# Fitting a helical minibinder to a Vibrio antitoxin domain

An arginine projected from one helix of the target, offering a positive charge right beside a nonpolar patch of leucine and valine. The target was the antitoxin Xre/MbcA/ParS-like toxin-binding domain-containing protein of Vibrio breoganii, and its partner a 93-residue minibinder.

Target sequence: MRSIGDITPVQAQVSLKVSLNIFEKWQLTDTEKLNLLGLDSVSDLGLMVAGLVMVREDVLTRVSYVLQVHRHLRSLFSEDASVYGWVKKPNDHPLFRGRTAVEYIGVGGVDRLARVVSVLRSYVDAQPAVTFVG

Starting binder: SIKAELEDLVEGAANSKNPAKIEFFLLVLEVQIDEYLKRGKDDKELRKVFAEYVGDLKEFRKRLVAALDKIDPKNMDPEDKKIVKDIKKKAAQ

Folding the sequences together gives this model.
């Protein structure tokens, strides 16, 4: 992912909170949230959310990928249950091999999260072009 | 105020001349807009409460998209140009 450069503490905090709201909709456990963000403890996450420490750029990179997953799911599905449920649904795609996307990402590096984004982008790109009848 | 903080956030991103930063905050705004629209979908009173805020978020989104036109193409590498192209393609849909 391309660097977003310097951002203000407020910009970082707001962005982190938006991804955490998505995690709640996905019904992630605390361990799953930490794994997706690349954090070691709920305490570290809490300090970042409270604005007591800076949000690291590597965490913001993961936030960007999480938001891209959500955006792609919104493009692919009309129903909230499908959008918010996808990451916990067992998936037969060769990348997942019956695992959920959350299981596939696991404690892995940011590269697994990026691969999930790529899979979803490929589905979005394969959708038929929309023809408007004016 | 919350509106003042969001306005500062958006102004900083719009003035950054960094297409990747603008793209990032467009993504943040789009997710937030969607969240508040969904929260109000099944609740008429919540929809009324959120209406001004959602309108503000949509205005901020427009400002960020417009900010792309202020970036000199000579200051954009191929990845920056791809980001701008993708944003404008999505905005046209």
């Amino acid at each position: 992912m391309r660097s977003i450069g310097d951002i203000t503490p407020v910009q970082a905090q707001v962005s982190l909170k938006v991804s955490l709201n998505i995690f709640e909709k996905w019904q992630l456990t605390d361990t799953e949230k930490l794994n997706l963000l690349g954090l070691d403890s709920v305490s570290d996450l809490g300090l970042m959310v409270a604005g007591l420490v800076m949000v690291r750029e590597d965490v913001l990179t993961r936030v960007s990928y999480v938001l891209q997953v959500h955006r792609h799911l919104r493009s692919l599905f009309s129903e909230d249950a499908s959008v918010y449920g996808w990451v916990k649904k067992p998936n037969d795609h060769p990348l997942f091999r019956g695992r959920t996307a959350v299981e596939y990402i696991g404690v892995g590096g940011v590269d697994r999260l990026a691969r999930v984004v790529s899979v979803l982008r490929s589905y979005v790109d394969a959708q038929p072009a929309v023809t408007f009848v004016g | 105020s919350i509106k003042a903080e969001l306005e500062d956030l958006v102004e900083g991103a719009a003035n950054s001349k960094n297409p990747a930063k603008i793209e990032f905050f467009l993504l943040v705004l789009e997710v937030q807009i969607d969240e508040y629209l969904k929260r109000g979908k099944d609740d008429k009173e919540l929809r009324k409460v959120f209406a001004e805020y959602v309108g503000d978020l949509k205005e901020f989104r427009k400002r960020l998209v417009a900010a792309l036109d202020k970036i000199d193409p000579k200051n954009m590498d191929p990845e920056d140009k791809k980001i701008v192209k993708d944003i404008k393609k999505k905005a046209a849909q």

All structures and outcomes came from computation, and none from experiment.

The binder's second helix lay across the target's helices and N-terminal loop, flanked by its first and fourth. Each round altered the incumbent, the best design so far. Changed positions are always the binder's, and the residues they touched are the target's.

## 1. F24A/L27A

In the second helix, Phe24 rested on Ile4, Ser15, Val63 and Ser64, and Leu27 on Leu67, Gln68 and Arg71. The double alanine variant underperformed severely in silico and could not be placed reliably. Methyl groups probably left too much of this surface uncovered.

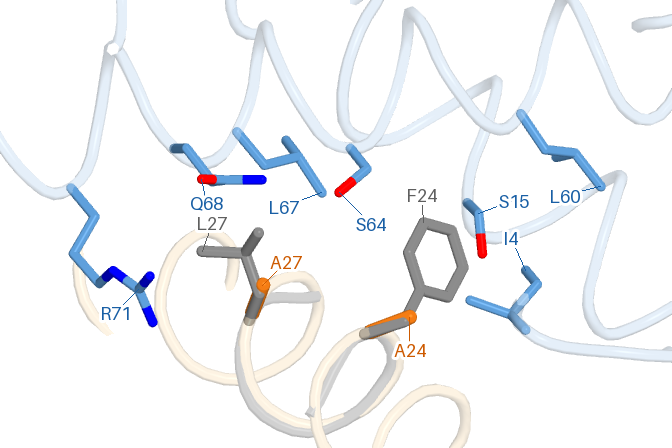
F24A/L27A laid onto the earlier pose near target Ile4, Ser64 and Leu67, with old side chains gray, new ones orange and target residues blue. Throughout, dashed lines are the polar contacts of just the one model drawn; the discussion ignores those that don't recur across predictions.

## 2. L27M/E59K/K85R/K90R

Leu27 touched Leu67, Gln68 and Arg71, and Lys90 in the fourth helix sat near Arg71; Glu59 and Lys85 had no lasting partners. This variant came out ahead in the prediction and became the incumbent. Met27 kept leucine's partners and Arg90 leaned on Arg71, while binder Phe24 reached Leu67 and binder Glu23 paired with Arg71. Flexible methionine may have let its neighbours settle, though no change was tested alone.

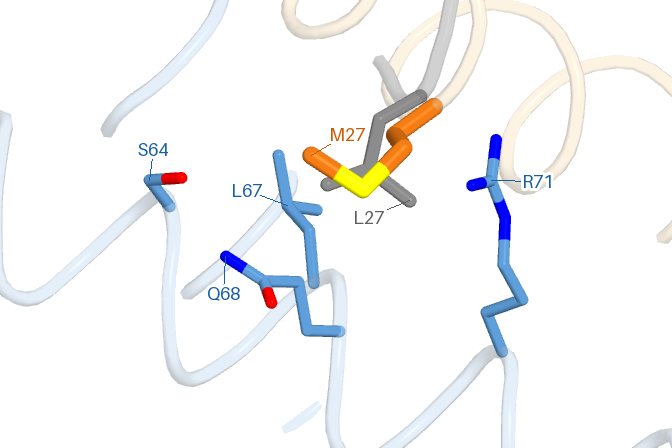
L27M beside target Leu67, Gln68 and Arg71.

## 3. A20P/K21R/E23L/E30I

Ala20 and Lys21 lay along the target's N-terminal loop, with Lys21 hydrogen-bonded to the Asp6 backbone. Glu23 and Glu30 formed salt bridges with Arg71. Predicted binding was greatly reduced. The pose shifted, and although Arg21 added a bond to the Ile4 backbone, binder Asn18 lost its own. Both bridges vanished, plausibly leaving Arg71 poorly compensated.

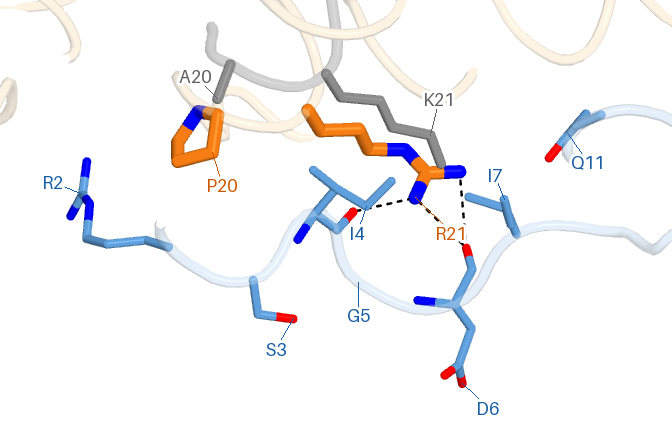
K21R and A20P along target Arg2, Ile4, Asp6 and Ile7.

## 4. A20K/E23M/V28M/I83L

Ala20 touched Arg2 and Ile4, Glu23 paired with Arg71, Val28 met Ser15, and Ile83 lay against Arg2. The variant was predicted to bind more weakly. Met28 spread onto Val14 and Leu67, and Leu83 moved to Gln68. However, Lys20 brought positive charge to Arg2 and Met23 gave up its salt bridge, so electrostatics may have outweighed the added packing.

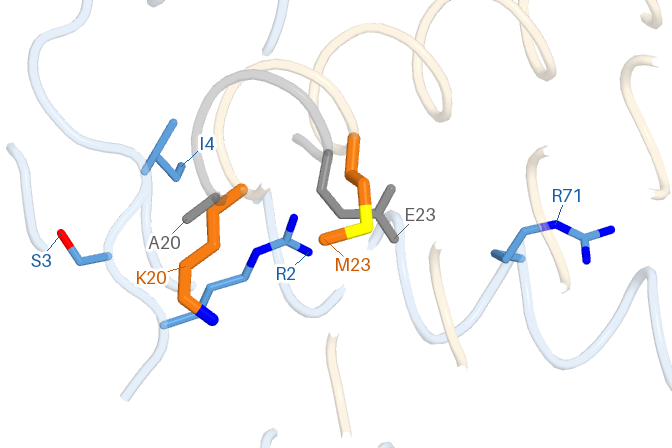
A20K and E23M with target Arg2, Ile4 and Arg71.

## 5. E23D/K38E

Glu23 bridged to Arg71, while Lys38, further along the helix, paired with Asp80 but sat near the like-charged Lys25. Predicted binding improved, and both changes were kept. Asp23 held its bridge with a shorter side chain, and the binder's first helix gained contacts with Val14 and Lys17. Glu38 exchanged repulsion from Lys25 for repulsion from Asp80, so its local contacts did not explain the gain.

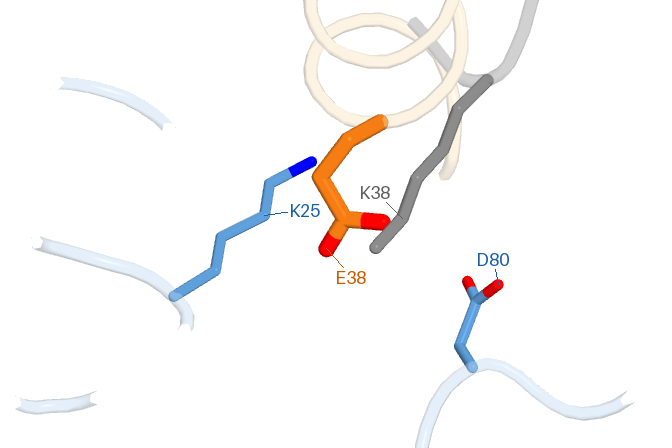
K38E near target Lys25 and Asp80.

## 6. A20L/V31I

Ala20 bordered Arg2 and Ile4, and Val31 sat on Val18 and Ile22. With both enlarged, the design came out behind in the prediction. Leu20 added Ser3, and Ile31 added Leu67 and His70, but the binder's Glu5 and Leu6 lost hold of the target. Extra bulk may have propped the first helix away.

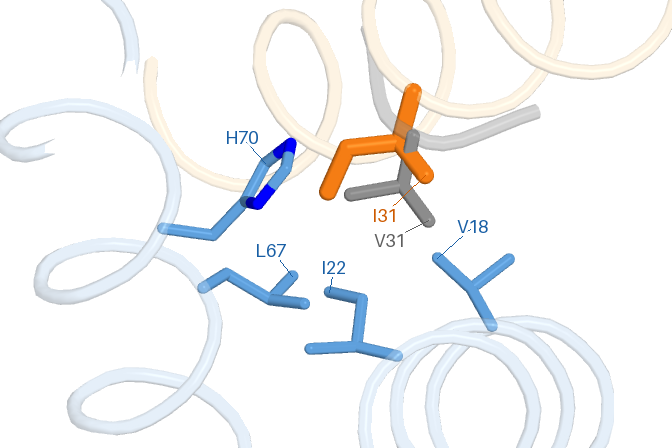
V31I among target Val18, Ile22, Leu67 and His70.

## 7. E30Y/K82T

Glu30 formed a salt bridge with Arg71, and Lys82 in the fourth helix lay near the like-charged Arg121. The variant underperformed in silico. Thr82 withdrew from the target and Tyr30 lay against Arg74. The bridge to Arg71 disappeared, as did those to Lys17 and Lys25, probably costing more than the relieved repulsion returned.

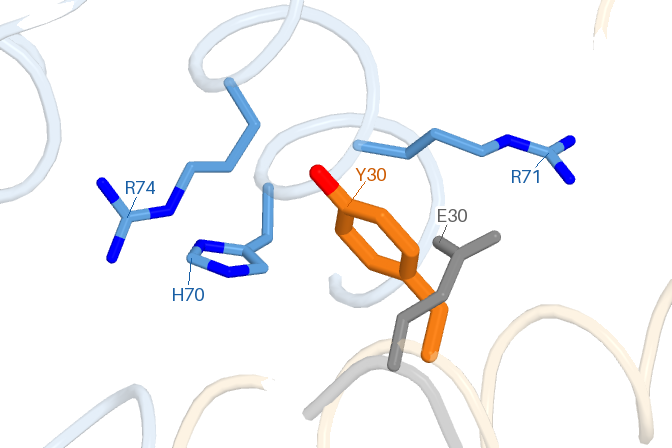
E30Y near target His70, Arg71 and Arg74.

## 8. D23E/M27L/E38K/D42E

Three positions reverted to their starting residues: Asp23 had paired with Arg71, Met27 had covered Leu67, Gln68 and Arg71, and Glu38 had neighboured Asp80. Asp42 had no regular partner. The prediction put this variant far behind. Glu23 and Leu27 kept the same partners and Lys38 bridged to Asp80, but binder Phe24 lost Leu67 and binder Val28 lost Ser15. Subtly poorer seating was possible, though the contacts hardly explained so large a drop.

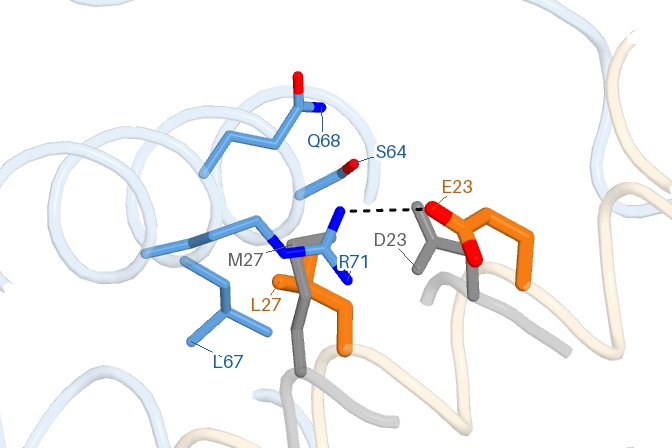
M27L and D23E beside target Leu67, Gln68 and Arg71.

## 9. L9K/F24V/F25Y/V28I

Leu9 in the first helix touched Gln11 and Val14, and Phe25 touched Ile7 and Gln11. Phe24 spanned the patch from Ile4 to Leu67, while Val28 met Ser15 and Val18. Predicted binding fell steeply, and no trustworthy pose emerged. Short, branched valine may have underfilled the space at position 24, but the other changes could also have contributed.

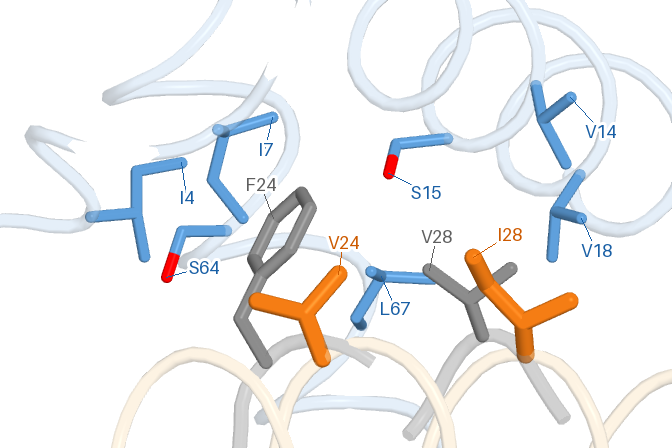
F24V and V28I with target Ile4, Ser15, Val18 and Leu67.

## 10. F24Q/V28L/D77Q/R90E

Phe24 and Val28 flanked Ser15, Asp77 in a binder loop bridged to Arg2, and Arg90 lay on Arg71. This combination was predicted to bind far more weakly. Gln24 touched Ile4 and hydrogen-bonded to Ser64 but left Val63 and Leu67, although Leu28 reached the latter. Gln77 and Glu90 found no stable partners. Lost nonpolar cover and a broken salt bridge were both likely costs.

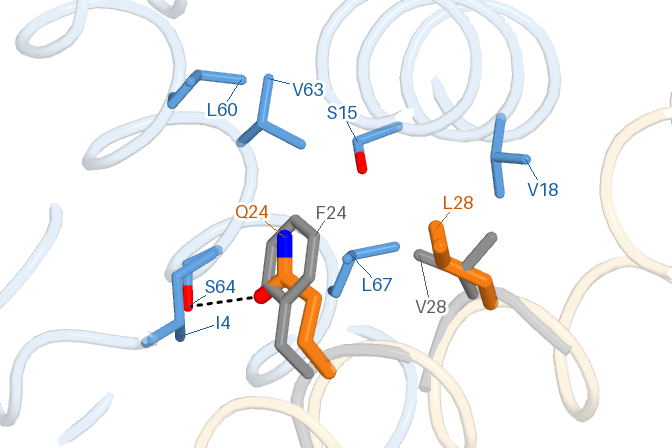
F24Q and V28L near target Ile4, Ser15, Ser64 and Leu67.

## 11. F24N/D80E

Phe24 covered Ile4, Ser15, Val63, Ser64 and Leu67, and the binder's Asp80 paired with Arg2. The variant underperformed by a wide margin in silico. Asn24 made only a hydrogen bond to Ser15, and Glu80 lost the bridge despite retaining its charge. A small amide was probably a poor substitute for a buried ring.

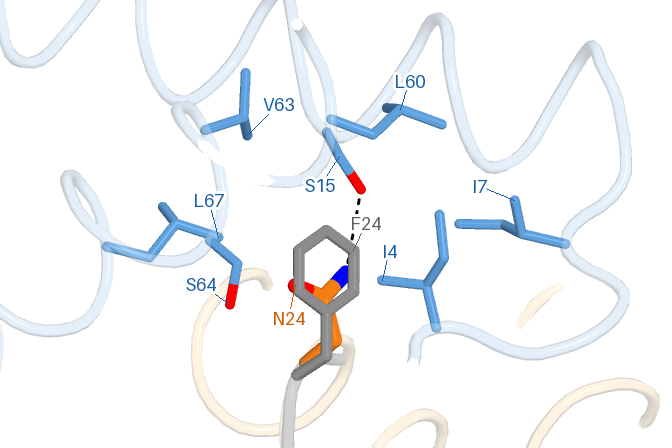
F24N among target Ile4, Ser15, Val63 and Leu67.

## 12. M27F/R90Q

Met27 lay across Leu67, Gln68 and Arg71, with Arg90 also against Arg71. Predicted binding was sharply reduced. Phe27 retained methionine's partners, while Gln90 only grazed Arg71. The rigid ring may have fitted badly, or arginine's packing may have mattered despite its charge; the contacts could not distinguish these.

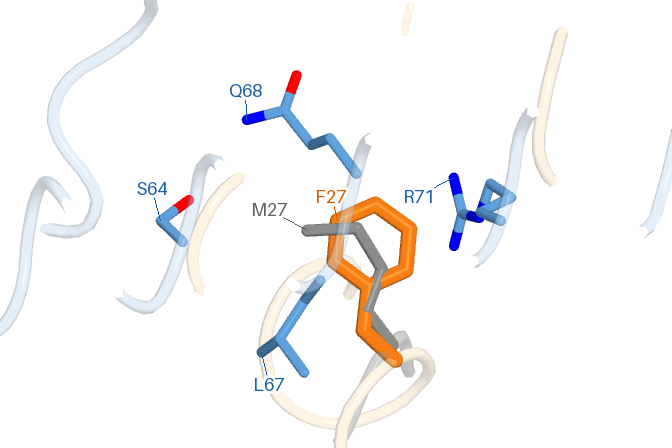
M27F against target Leu67, Gln68 and Arg71.

## 13. E5Y/L9Q

In the first helix, Glu5 touched Val14 and bridged to Lys17, while Leu9 touched Gln11 and Val14. Predicted binding was essentially unchanged, and the incumbent stayed. Tyr5 moved onto Val10 and Gln9 hydrogen-bonded to Thr8, suggesting that this edge could trade one set of contacts for another.

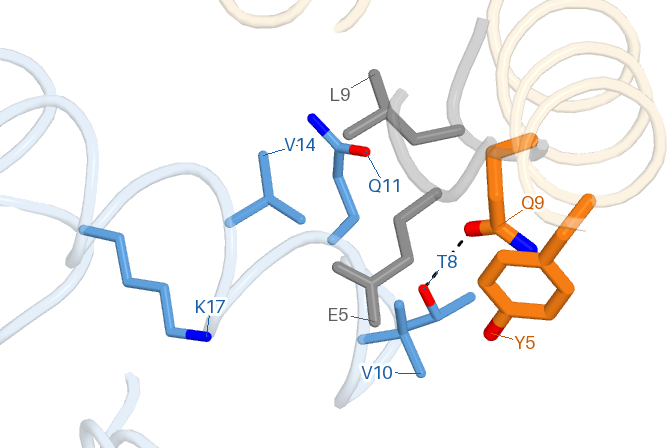
L9Q and E5Y near target Thr8, Val10, Val14 and Lys17.

## 14. M27Q/V28Y

Met27 covered Leu67, Gln68 and Arg71, and its neighbour Val28 met Ser15 and Val18. The pair came out far behind in the prediction, with no dependable binding arrangement. Glutamine may have been too polar beside Leu67, or tyrosine too large for valine's place.

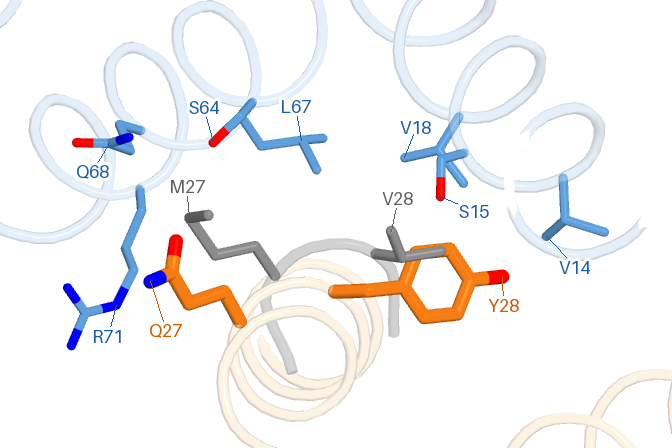
M27Q and V28Y with target Ser15, Val18, Leu67 and Arg71.

## 15. L6M/F24L/E35Q/E79L

Leu6 touched Val14, Phe24 filled the central patch, Glu35 met Asn21 and bridged to Lys25, and Glu79 lay on Arg2. The variant performed about as well as the incumbent in silico and was not adopted. Leu24 retained Ile4 and Ser64, Gln35 hydrogen-bonded to Asn21, Leu79 found Met1, and Met6 only brushed Val14. Leucine apparently offered enough nonpolar bulk, though new contacts elsewhere may have compensated.

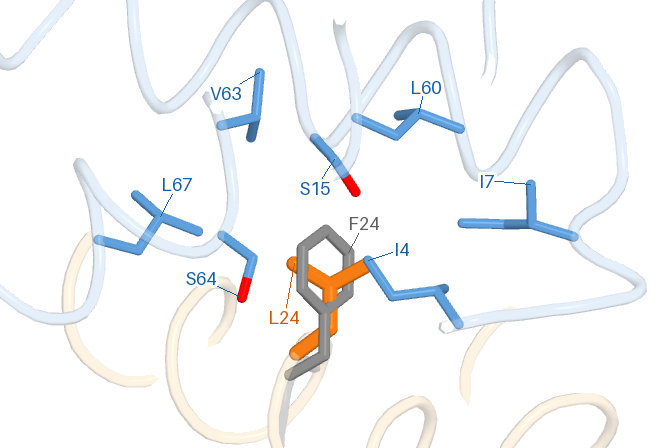
F24L among target Ile4, Ser64 and Leu67.

## 16. A13G/V28A

Ala13 in the first helix skimmed Gln11, and Val28 touched Ser15 and Val18. The prediction was about level, leaving the incumbent in place. Gly13 made no lasting contact, while Ala28 kept Val18, and binder Glu38 gained a bridge to Lys25. Position 28 seemed to need little bulk.

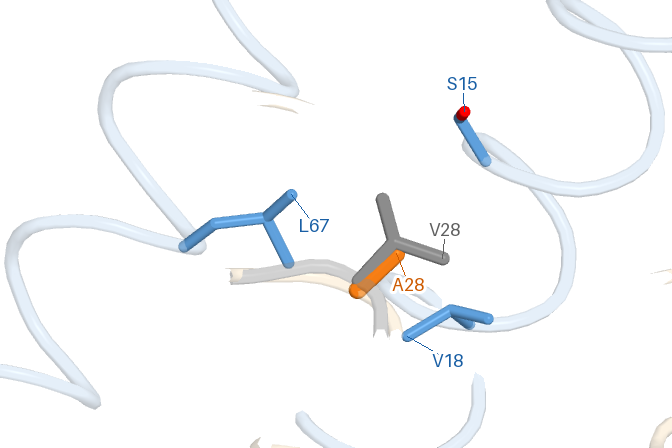
V28A near target Ser15, Val18 and Leu67.

## 17. L9A/V31A

Leu9 rested on Gln11 and Val14, and Val31 on Val18 and Ile22. The variant outperformed the incumbent in silico and replaced it. Ala9 kept Gln11 and formed a backbone hydrogen bond with it, while Ala31 kept Ile22. The binder's Ile2, Asp8 and Lys21 gained contacts with Lys17, Val10 and Gln11, respectively. Smaller side chains may have allowed closer seating, although neither change was isolated.

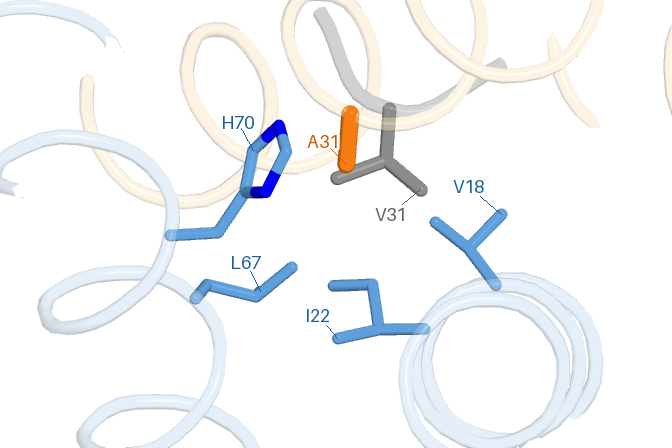
V31A near target Val18, Ile22, Leu67 and His70.

## The resulting design

The best design came from round 17 and carried L9A/E23D/L27M/V31A/K38E/E59K/K85R/K90R. It was predicted to bind far more tightly than the start, with a confidently modelled interface.

Final binder: SIKAELEDAVEGAANSKNPAKIDFFLMVLEAQIDEYLERGKDDKELRKVFAEYVGDLKKFRKRLVAALDKIDPKNMDPEDKKIVRDIKKRAAQ

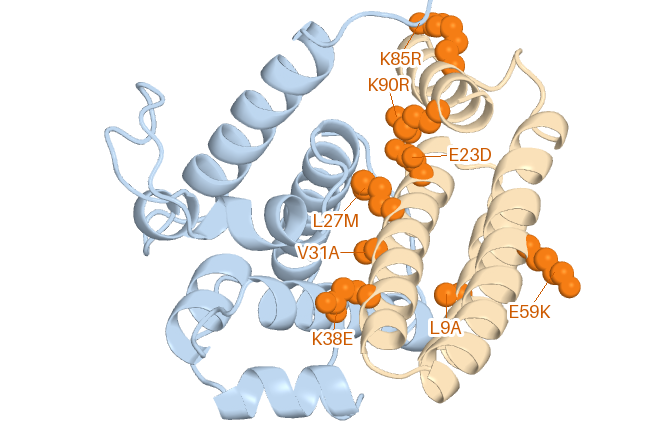
The whole final complex, with the target pale blue, the binder pale orange and side chains differing from the start as orange spheres.

## What the target wanted

The predictions favored a nonpolar centre on the binder's second helix. Position 24 suited phenylalanine against target Ile4, Val63 and Leu67, with leucine tolerated in one combination. Position 27 suited methionine across target Leu67, Gln68 and Arg71. Small side chains did well nearby: valine or alanine at 28, and alanine at 9 and 31.

Around this centre, the favored design met the target's positive charges with acids. Binder Asp23 and Glu30 paired with Arg71, Asp34 with Arg74, Glu35 and Glu38 with Lys25, and Asp77, Glu79 and Asp80 with Arg2. Binder Asn18 and Lys21 hydrogen-bonded to the backbone of the target's N-terminal loop.

Since the changes came in groups, the cautions applied to combinations. The predictions disfavored those with small or polar residues at 24, replacements for Met27 or Arg90, added bulk at 20, 28 or 31, or loss of the acids facing target Arg71.